# Swapping side chains in an antibody against an MmyB-like protein

The target is an MmyB-like transcription regulator ligand binding domain-containing protein from Enterobacterales.

Target sequence (residues cited without a prefix): MVDVLDPHPAFVRRANMDIVYWNPAAQSLIVDWAALPPADRNSLKLMFISEAYQQRIHGWEEAARHTLSAFRASYAASNQAQEFEVVIEDLLARSAGFRTLWNYHDVGKIGAGNKTLIDVEGRMQTYTFTSLQIEQAPGMHLIFYLAH

Starting antibody Fv (heavy chain H: and light chain L:, each numbered sequentially): VH: DVQLQESGPSLVKPSQTLSLTCSVTGDSITDGIWSWIRKFPGNRLEYMGFVSFLGKAYYNPSLKSRISITRDTSKNQYYLDLNSVTTEDTATYYCANIDRGYWGQGTLVTVSA VL: DIVLTQSPATLSVTPGNSVSLSCRASQSVRNGIHWYQQKSHESPRLLIKYASELVSGIPSRFSGSGSGTDFTLSINSVETEDFGMYFCQQVNYDPVTFGGGTKLEIK

Folding the sequences together gives this model.
């Protein structure tokens, strides 16, 4: 499904932000998820554990707060809390930055998101990302990036 | 108002276990991250570890073999056990939820024969 | 471990004057510095989050700046209640570490 969206970066994730599938454009833009341990293929974990990814995000703290706010909203709405708590426990163990922002309990801005990424030459590109529900796979979301 | 209060012995002999209690009022320890921090003579602060809202504890690697942090949600208390203490463990011990700005008053624990 | 070096160790000031306190990290902590005040026989008091975010209820004469490795706490027009110890803390990397402190005292 996401392969037909190439060259637009796209991936599918669960409500707890575990990455299920990604296209080549998302792999090139975001991270080579195949090179990560399967347990680390998660958008929230990428935000707080990957130093390389963090350095590529202009305004990382703002982006991290927004990602965390979306995760909290899904966690509060979910009847499958354990899937979220596995992610939370791993991050509590591995990331001081996650512990600080979680404990701060920032309500952040939620909604249509923008993310500015920095390439290896220092060039900035801003993307609008959108989350679409997949009717034929409940609990799954298609994430889709459009360049500005 | 949120208040944190440390309690426990002020004198501990070397090789014994230092045990402290943090009593929390005005907030629930089932929410947030609840830490122990100590201040040595000379004002050096050390983050010792925490227990989370999910009940799991996490420790500074420098203390990992000697430290235990636990909680009792029915009493709204959490605890520090530091094993095999030496005179170098003499410090003022604080319980804290540091990112929310909550700190106890601190309790001086002296390790001496 | 990330070492936070605070300078000066002691700063003597006449009330009404402005001061700046330095915190230098041994490696980049991005904006992940918190600032605390601790007066004699009192608990630490959180002043500034994330280098520059003033905590609710803290007087506006306090401000913070900096990013990466170099951070500054500024107190505009020091008042007698401001004397005491000031600590920085980095919050982004394990283990969480604190600076050695700056004592602000009356000249």
């Amino acid at each position: 499904m996401v392969d037909v969206l190439d060259p637009h970066p796209a991936f599918v994730r669960r409500a707890n932000m575990d990455i299920v599938y990604w296209n080549p454009a998302a792999q090139s833009l975001i991270v080579d998820w195949a090179a990560l341990p399967p347990a680390d293929r998660n958008s929230l974990k990428l935000m707080f554990i990957s130093e390389a990814y963090q350095q590529r995000i202009h305004g990382w703290e703002e982006a991290a707060r927004h990602t965390l706010s979306a995760f909290r909203a899904s966690y509060a709405a979910s009847n499958q809390a354990q899937e979220f708590e596995v992610v939370i426990e791993d991050l509590l163990a591995r990331s001081a930055g996650f512990r600080t922002l979680w404990n701060y309990h920032d309500v952040g801005k939620i909604g249509a998101g923008n993310k500015t990424l920095i390439d290896v030459e220092g060039r900035m590109q801003t993307y609008t990302f959108t989350s679409l529900q997949i009717e034929q796979a409940p609990g799954m979301h298609l994430i889709f990036y459009l360049a500005h | 108002d949120v208040q944190l209060q440390e309690s426990g012995p002020s004198l501990v002999k070397p090789s014994q276990t230092l045990s402290l209690t943090c009593s929390v009022t005005g907030d629930s320890i089932t929410d947030g991250i609840w830490s122990w921090i100590r201040k040595f003579p000379g004002n050096r602060l050390e983050y010792m570890g925490f227990v989370s809202f999910l009940g799991k504890a996490y420790y500074n690697p420098s203390l990992k073999s000697r430290i235990s942090i636990t909680r009792d949600t029915s009493k709204n208390q959490y605890y520090l056990d530091l094993n095999s203490v030496t005179t170098e463990d003499t410090a003022t011990y604080y319980c804290a939820n540091i990112d929310r700005g909550y700190w106890g008053q601190g309790t001086l624990v002296t390790v001496s024969a | 471990d990330i070492v936070l070096t605070q300078s000066p160790a002691t700063l003597s000031v006449t009330p009404g004057n402005s001061v700046s306190l330095s915190c230098r990290a041994s490696q980049s902590v991005r904006n992940g510095i918190h600032w605390y005040q601790q007066k004699s026989h009192e608990s630490p008091r959180l002043l500034i989050k994330y280098a520059s975010e003033l905590v609710s209820g803290i007087p506006s004469r306090f401000s913070g700046s900096g990013s990466g490795t170099d951070f500054t706490l500024s107190i505009n027009s020091v008042e007698t209640e401001d004397f005491g110890m000031y600590f920085c803390q980095q919050v982004n990397y394990d283990p969480v570490t604190f600076g050695g402190g700056t004592k602000l005292e009356i000249k």

Every structure and binding effect described here is predicted by computation, and none is measured.

## 1. H:Ile33Leu and H:Phe50Tyr

H:Ile33 in CDR-H1 rests against Arg99 and Asn103, hydrogen-bonding to the latter through its backbone. H:Phe50 in CDR-H2 touches Leu92 and Arg99. After swaps to leucine and tyrosine, how well does the antibody bind?

Result: Less well, by prediction. The starting design remains the parent sequence.

H:Leu33 adds contact with Leu92, while H:Tyr50 trades packing against Leu92 for a hydrogen bond to its backbone. A hydroxyl may be a poor exchange for nonpolar contact, though either swap could be responsible.

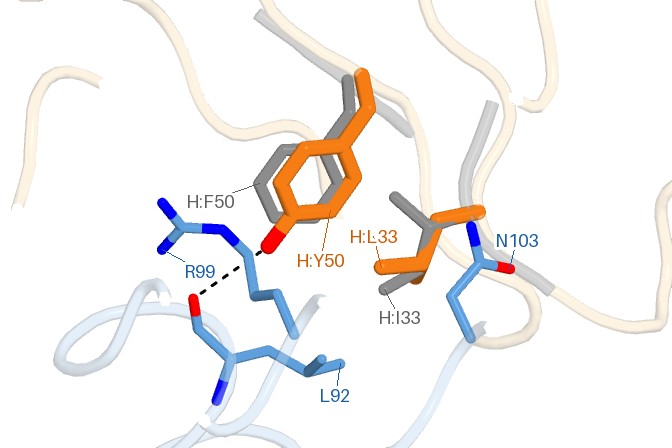
H:Ile33Leu and H:Phe50Tyr beside Leu92, Arg99 and Asn103, with old side chains gray, new ones orange and target residues blue. Only one of the repeated predictions is pictured each time, with dashes for its possible hydrogen bonds; only those that persist from model to model count as bonds in the text.

## 2. H:Ser52Leu

H:Ser52 in CDR-H2 only grazes Leu92. With leucine here, would the complex be more or less stable?

Result: Less stable, as modelled, so the swap is dropped.

H:Leu52 and H:Phe53 now press against Leu92, but H:Tyr58 loses it. H:Phe53 also leaves Trp102, and H:Ile33 loses its bond to Asn103. The branched side chain may unsettle its neighbours.

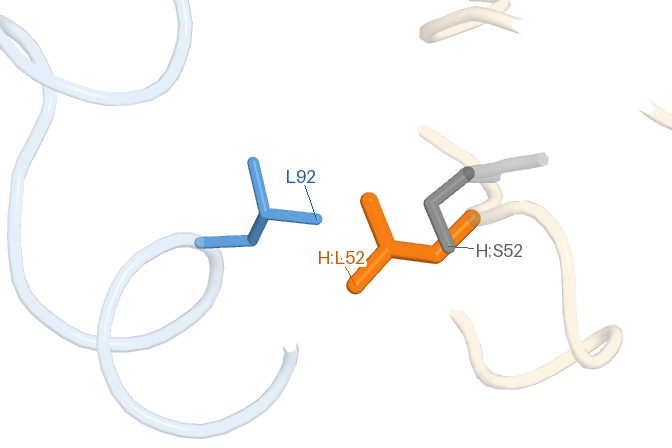
H:Ser52Leu beside target Leu92.

## 3. H:Ser52His

The same serine at the edge of Leu92 becomes histidine. Is this mutant a poorer binder than the parent sequence?

Result: No, it is predicted to be equivalent. Serine stays.

Histidine rearranges the packing around Leu92 much as leucine does, but spares the Trp102 and Asn103 contacts, which may explain why it is tolerated.

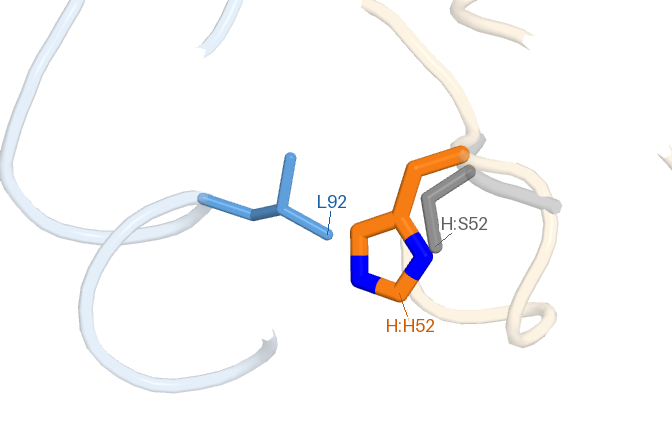
H:Ser52His beside target Leu92.

## 4. H:Phe53Trp and L:Arg30His

H:Phe53 in CDR-H2 lies against Ile88 and Trp102, and L:Arg30 in CDR-L1 hydrogen-bonds to Gln54. How well does the antibody bind after both swaps?

Result: Better than before, by prediction. This mutant becomes the parent sequence.

H:Trp53 keeps both partners and adds Leu92, while L:His30 settles against Gln54 and Trp60. Nearby, L:Asn92 gains contact with Trp60 and a backbone bond to Gly97. The larger indole plausibly covers its hydrophobic patch more fully, but neither swap is tested alone.

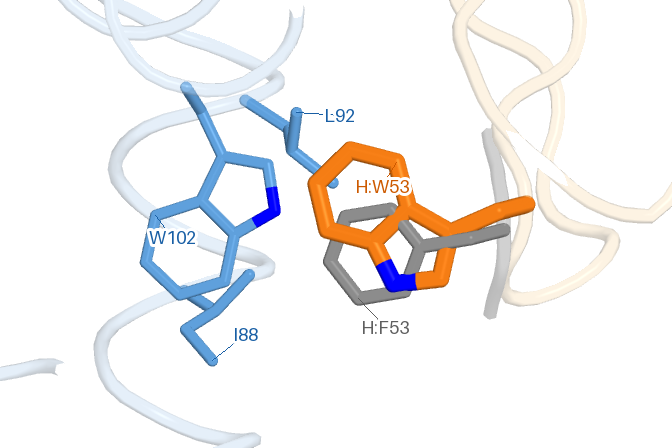
H:Phe53Trp with target Ile88, Leu92 and Trp102.

## 5. L:Gly32Phe

L:Gly32 in CDR-L1 makes no lasting contact with the target. Would phenylalanine make the complex more or less stable?

Result: About equally stable, as computed. The parent sequence is unchanged.

The ring reaches Trp60, Glu61, Gly97, Thr100 and Leu101, while L:Asn92 loses Trp60 and L:Tyr93 loses a bond to Gln54. Those losses may offset the new packing.

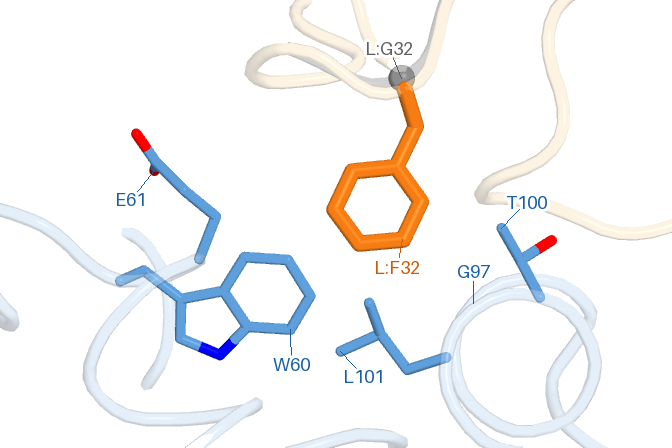
L:Gly32Phe among target Trp60, Glu61, Gly97, Thr100 and Leu101.

## 6. H:Tyr58Leu and L:Tyr50Ile

H:Tyr58 in CDR-H2 bonds to the Glu89 backbone and touches Leu92 and Ala93. L:Tyr50 in CDR-L2 lies against Thr100, Leu101 and Tyr104, bonding to the Leu101 backbone. Does replacing both give a poorer binder?

Result: No, predicted binding is about the same. Neither swap is kept.

H:Leu58 touches only Ala93, and L:Ile50 meets Glu61 and Tyr104. New light-chain hydrogen bonds to Gln54 and Glu51 may compensate, or the tyrosine hydroxyls may contribute little.

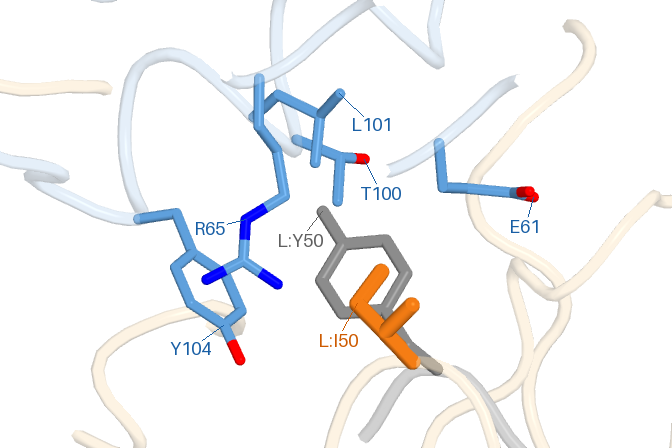
L:Tyr50Ile with target Glu61, Arg65, Thr100, Leu101 and Tyr104.

## 7. H:Asp99Gln and L:His30Glu

H:Asp99 in CDR-H3 sits against Thr100 and Asn103, and L:His30 against Gln54 and Trp60. After these swaps, how well does the antibody bind?

Result: It is expected to bind less well, and both are discarded.

H:Gln99 holds Asn103 but loses Thr100, and H:Asn97 loses its bond to Asn103. L:Glu30 finds no stable partner, perhaps because the nearby Glu51 and Glu61 repel it. Either swap could carry the cost.

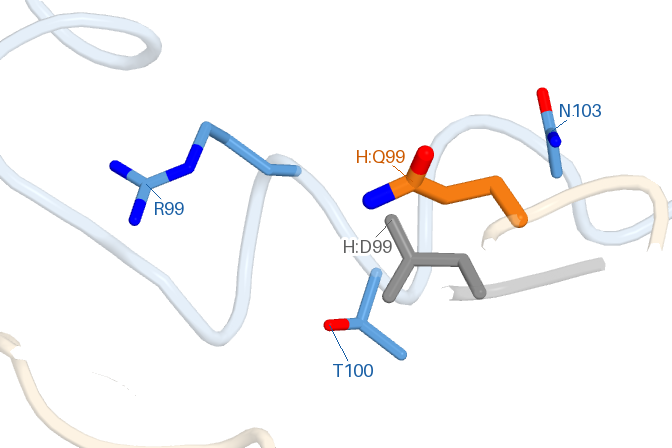
H:Asp99Gln with target Arg99, Thr100 and Asn103.

## 8. H:Asp31Gly

H:Asp31 in CDR-H1 just brushes His105. Without its side chain, would the complex be more or less stable?

Result: About equally stable in the model. Aspartate is retained.

Glycine has no persistent contact, and H:Asn97 and H:Arg100 lose bonds to Asn103. Neither the aspartate nor those bonds appear decisive here.

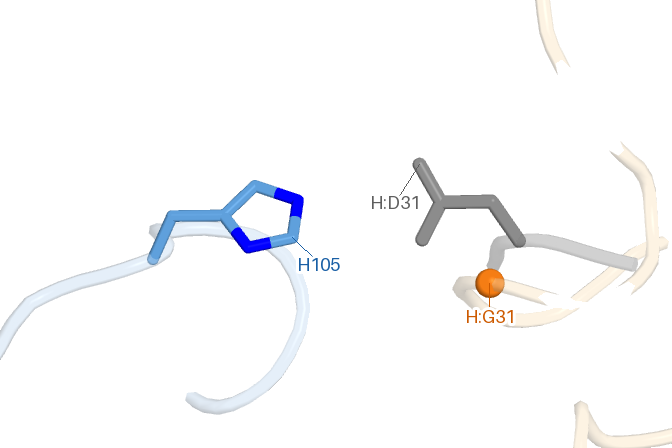
H:Asp31Gly near target His105.

## 9. H:Ile98Asn and L:His30Arg

H:Ile98 in CDR-H3 has no regular target partner. L:His30, which touches Gln54 and Trp60, reverts to arginine. Is the double mutant a poorer binder?

Result: No, it is computed to be equivalent, and the parent sequence stands.

H:Asn98 also stays clear of the target. L:Arg30 forms a salt bridge with Glu51, bonds to Gln54 and touches Trp60. Arginine thus seems a workable alternative to histidine, hinting that H:Trp53 matters more in mutant 4.

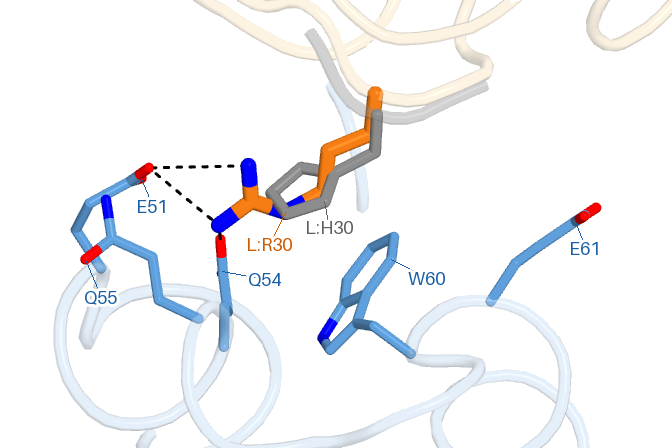
L:His30Arg with target Glu51, Gln54, Gln55, Trp60 and Glu61.

## 10. L:Lys49Ile and L:Tyr50Trp

Framework residue L:Lys49 leans on Tyr104, while L:Tyr50 spans Thr100, Leu101 and Tyr104. How well does the antibody bind with both replaced?

Result: About as well as before, by prediction. Neither is carried forward.

L:Ile49 still touches Tyr104, suggesting that this contact needs no charge. L:Trp50 gains Trp60 and Glu61 but gives up Tyr104, apparently an even trade.

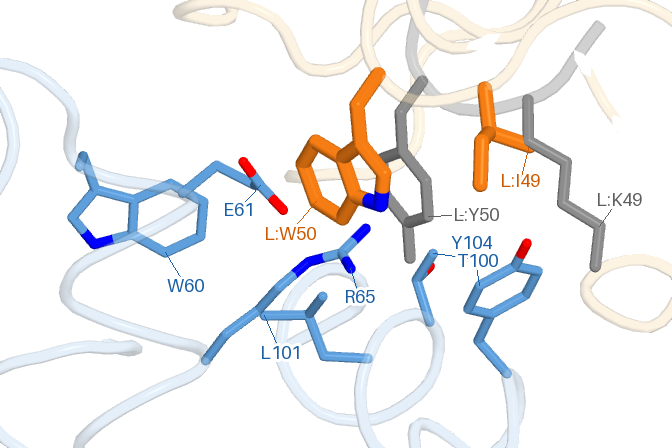
L:Lys49Ile and L:Tyr50Trp with target Trp60, Glu61, Thr100, Leu101 and Tyr104.

## 11. H:Asp31Glu and H:Arg100Leu

H:Asp31 skims His105, and H:Arg100 in CDR-H3 hydrogen-bonds to Asn103 and His105. Would these swaps leave the complex more or less stable?

Result: Modelled stability is about equal, so the parent sequence stays.

H:Glu31 makes no consistent contact, and H:Leu100 scarcely reaches Asn103. The lost hydrogen bonds may be worth little because water can satisfy the same groups.

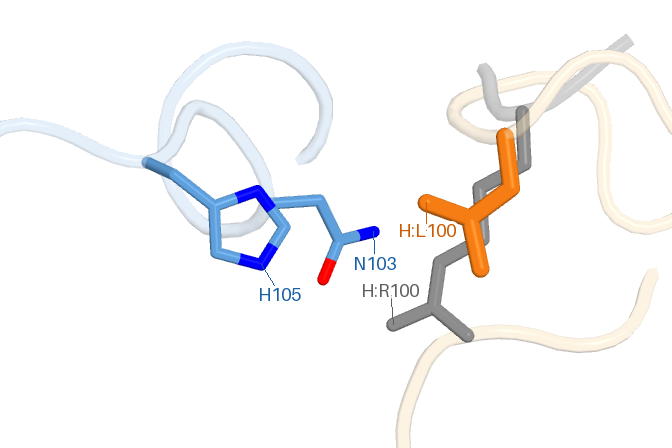
H:Arg100Leu near target Asn103 and His105.

## 12. L:His30Tyr, L:Gly32Phe and L:Ile33Val

In CDR-L1, L:His30 touches Gln54 and Trp60, while L:Gly32 and L:Ile33 have no firm target contact. Is the triple mutant a poorer binder?

Result: No, it is predicted to be better, and it becomes the parent sequence.

L:Tyr30 lies against Trp60 and Glu61, L:Phe32 covers the same patch as in mutant 5, and L:Val33 stays off the target. Since phenylalanine alone is neutral, the gain presumably needs one or both companion swaps. Paired rings may enclose Trp60 well, or valine may adjust the loop.

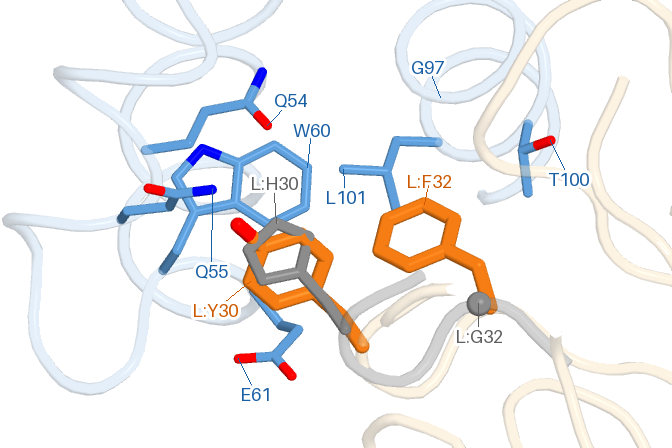
L:His30Tyr and L:Gly32Phe with target Gln54, Trp60, Glu61, Gly97, Thr100 and Leu101.

## 13. L:Asn31Met, L:Asn92Asp and L:Tyr93Val

L:Asn31 in CDR-L1 touches Glu61. In CDR-L3, L:Asn92 meets Trp60 and shares a backbone bond with Gly97, while L:Tyr93 rests against Glu51 and hydrogen-bonds to it. How well does the antibody bind after all three swaps?

Result: Less well, as computed. None is kept.

L:Met31 still touches Glu61. L:Asp92 keeps the backbone bond but loses Trp60, and L:Val93 loses Glu51, merely grazing Ala96. Lost CDR-L3 contacts and extra negative charge near an acidic surface are both plausible causes.

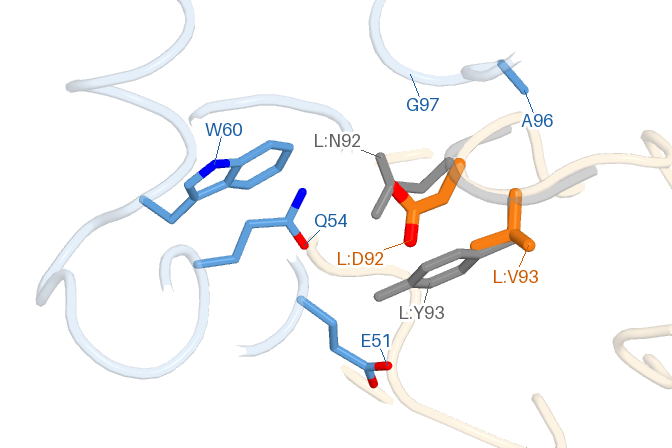
L:Asn92Asp and L:Tyr93Val with target Glu51, Gln54, Trp60, Ala96 and Gly97.

## 14. L:Tyr50Gln

L:Tyr50 now bonds to the Thr100 backbone and touches Thr100, Leu101 and Tyr104. With glutamine here, would the complex be more or less stable?

Result: More stable, by prediction. The swap joins the parent sequence.

L:Gln50 both touches and hydrogen-bonds to Tyr104, and H:Ile33 and H:Asn97 regain their bonds to Asn103. With L:Phe32 already covering Thr100 and Leu101, a slimmer polar side chain may fit better than another ring. The earlier isoleucine and tryptophan mutants lack that phenylalanine, so the benefit may depend on context.

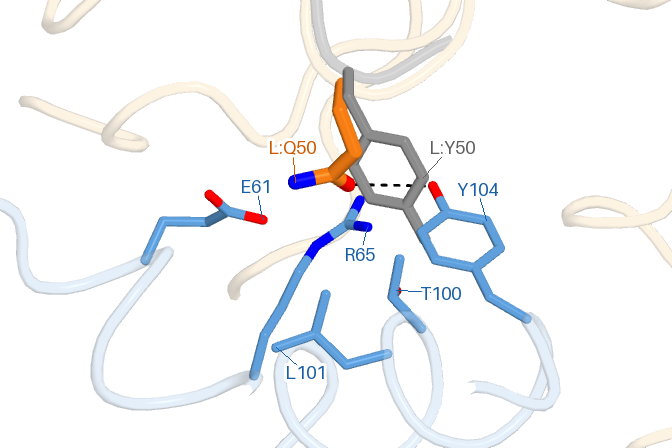
L:Tyr50Gln with target Glu61, Arg65, Thr100, Leu101 and Tyr104.

## 15. H:Asp99Glu and L:Phe32Val

H:Asp99 touches Thr100, Asn103 and Tyr104 and bonds to Asn103. L:Phe32 covers Trp60, Glu61, Gly97, Thr100 and Leu101. Is this mutant a poorer binder?

Result: Yes, it is predicted to be poorer, and both swaps are dropped.

H:Glu99 retains only packing against Asn103, and L:Val32 reaches only Thr100. H:Ile33 and H:Asn97 also lose Asn103. Valine may be too small and glutamate too long, though their effects cannot be separated.

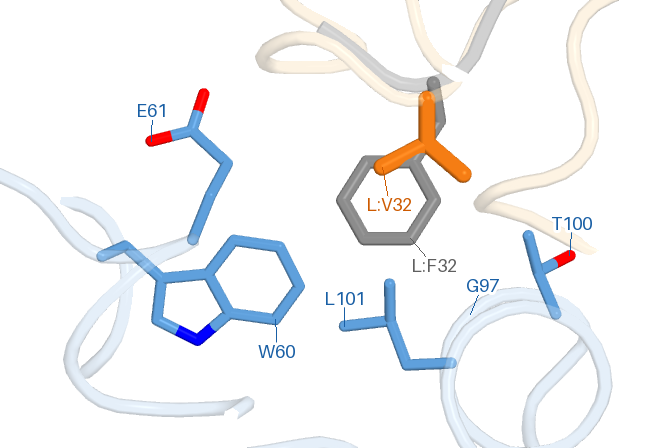
L:Phe32Val among target Trp60, Glu61, Gly97, Thr100 and Leu101.

## What this target wants from a binder

The best design is mutant 14, predicted to bind far better than the start. It carries H:Phe53Trp, L:Arg30Tyr, L:Gly32Phe, L:Ile33Val and L:Tyr50Gln.

Final sequence: VH: DVQLQESGPSLVKPSQTLSLTCSVTGDSITDGIWSWIRKFPGNRLEYMGFVSWLGKAYYNPSLKSRISITRDTSKNQYYLDLNSVTTEDTATYYCANIDRGYWGQGTLVTVSA VL: DIVLTQSPATLSVTPGNSVSLSCRASQSVYNFVHWYQQKSHESPRLLIKQASELVSGIPSRFSGSGSGTDFTLSINSVETEDFGMYFCQQVNYDPVTFGGGTKLEIK

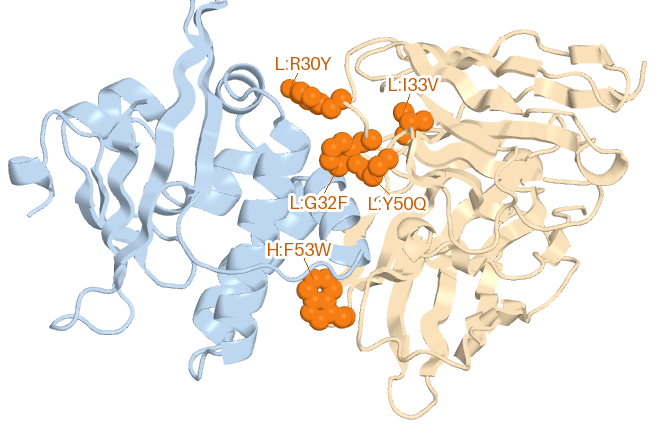
The final complex, with the target pale blue, the binder pale orange and side chains that differ from the start as orange spheres.

The predictions favor aromatic cover on two patches of this largely helical site: H:Trp53 over Ile88, Leu92 and Trp102, and L:Tyr30 with L:Phe32 around Trp60, accompanied by L:Val33. These gains come from combined swaps, and L:Phe32 alone is not enough. With those rings present, the predictions prefer a polar L:Gln50 against Tyr104.

They also favor keeping H:Ile33 and H:Phe50 against Arg99, the short H:Asp99 beside Thr100 and Asn103, a neutral L:Asn92 by Gly97, and L:Tyr93 at Glu51, although this evidence too comes from grouped swaps. H:Asp31, H:Ile98 and H:Arg100 appear more forgiving.

The clearest swap to avoid is H:Ser52Leu, which weakens predicted binding by itself. Acids replacing L:Tyr30 or L:Asn92, longer replacements for H:Asp99, and valine in place of L:Phe32 or L:Tyr93 appear only in mutants predicted to bind less well.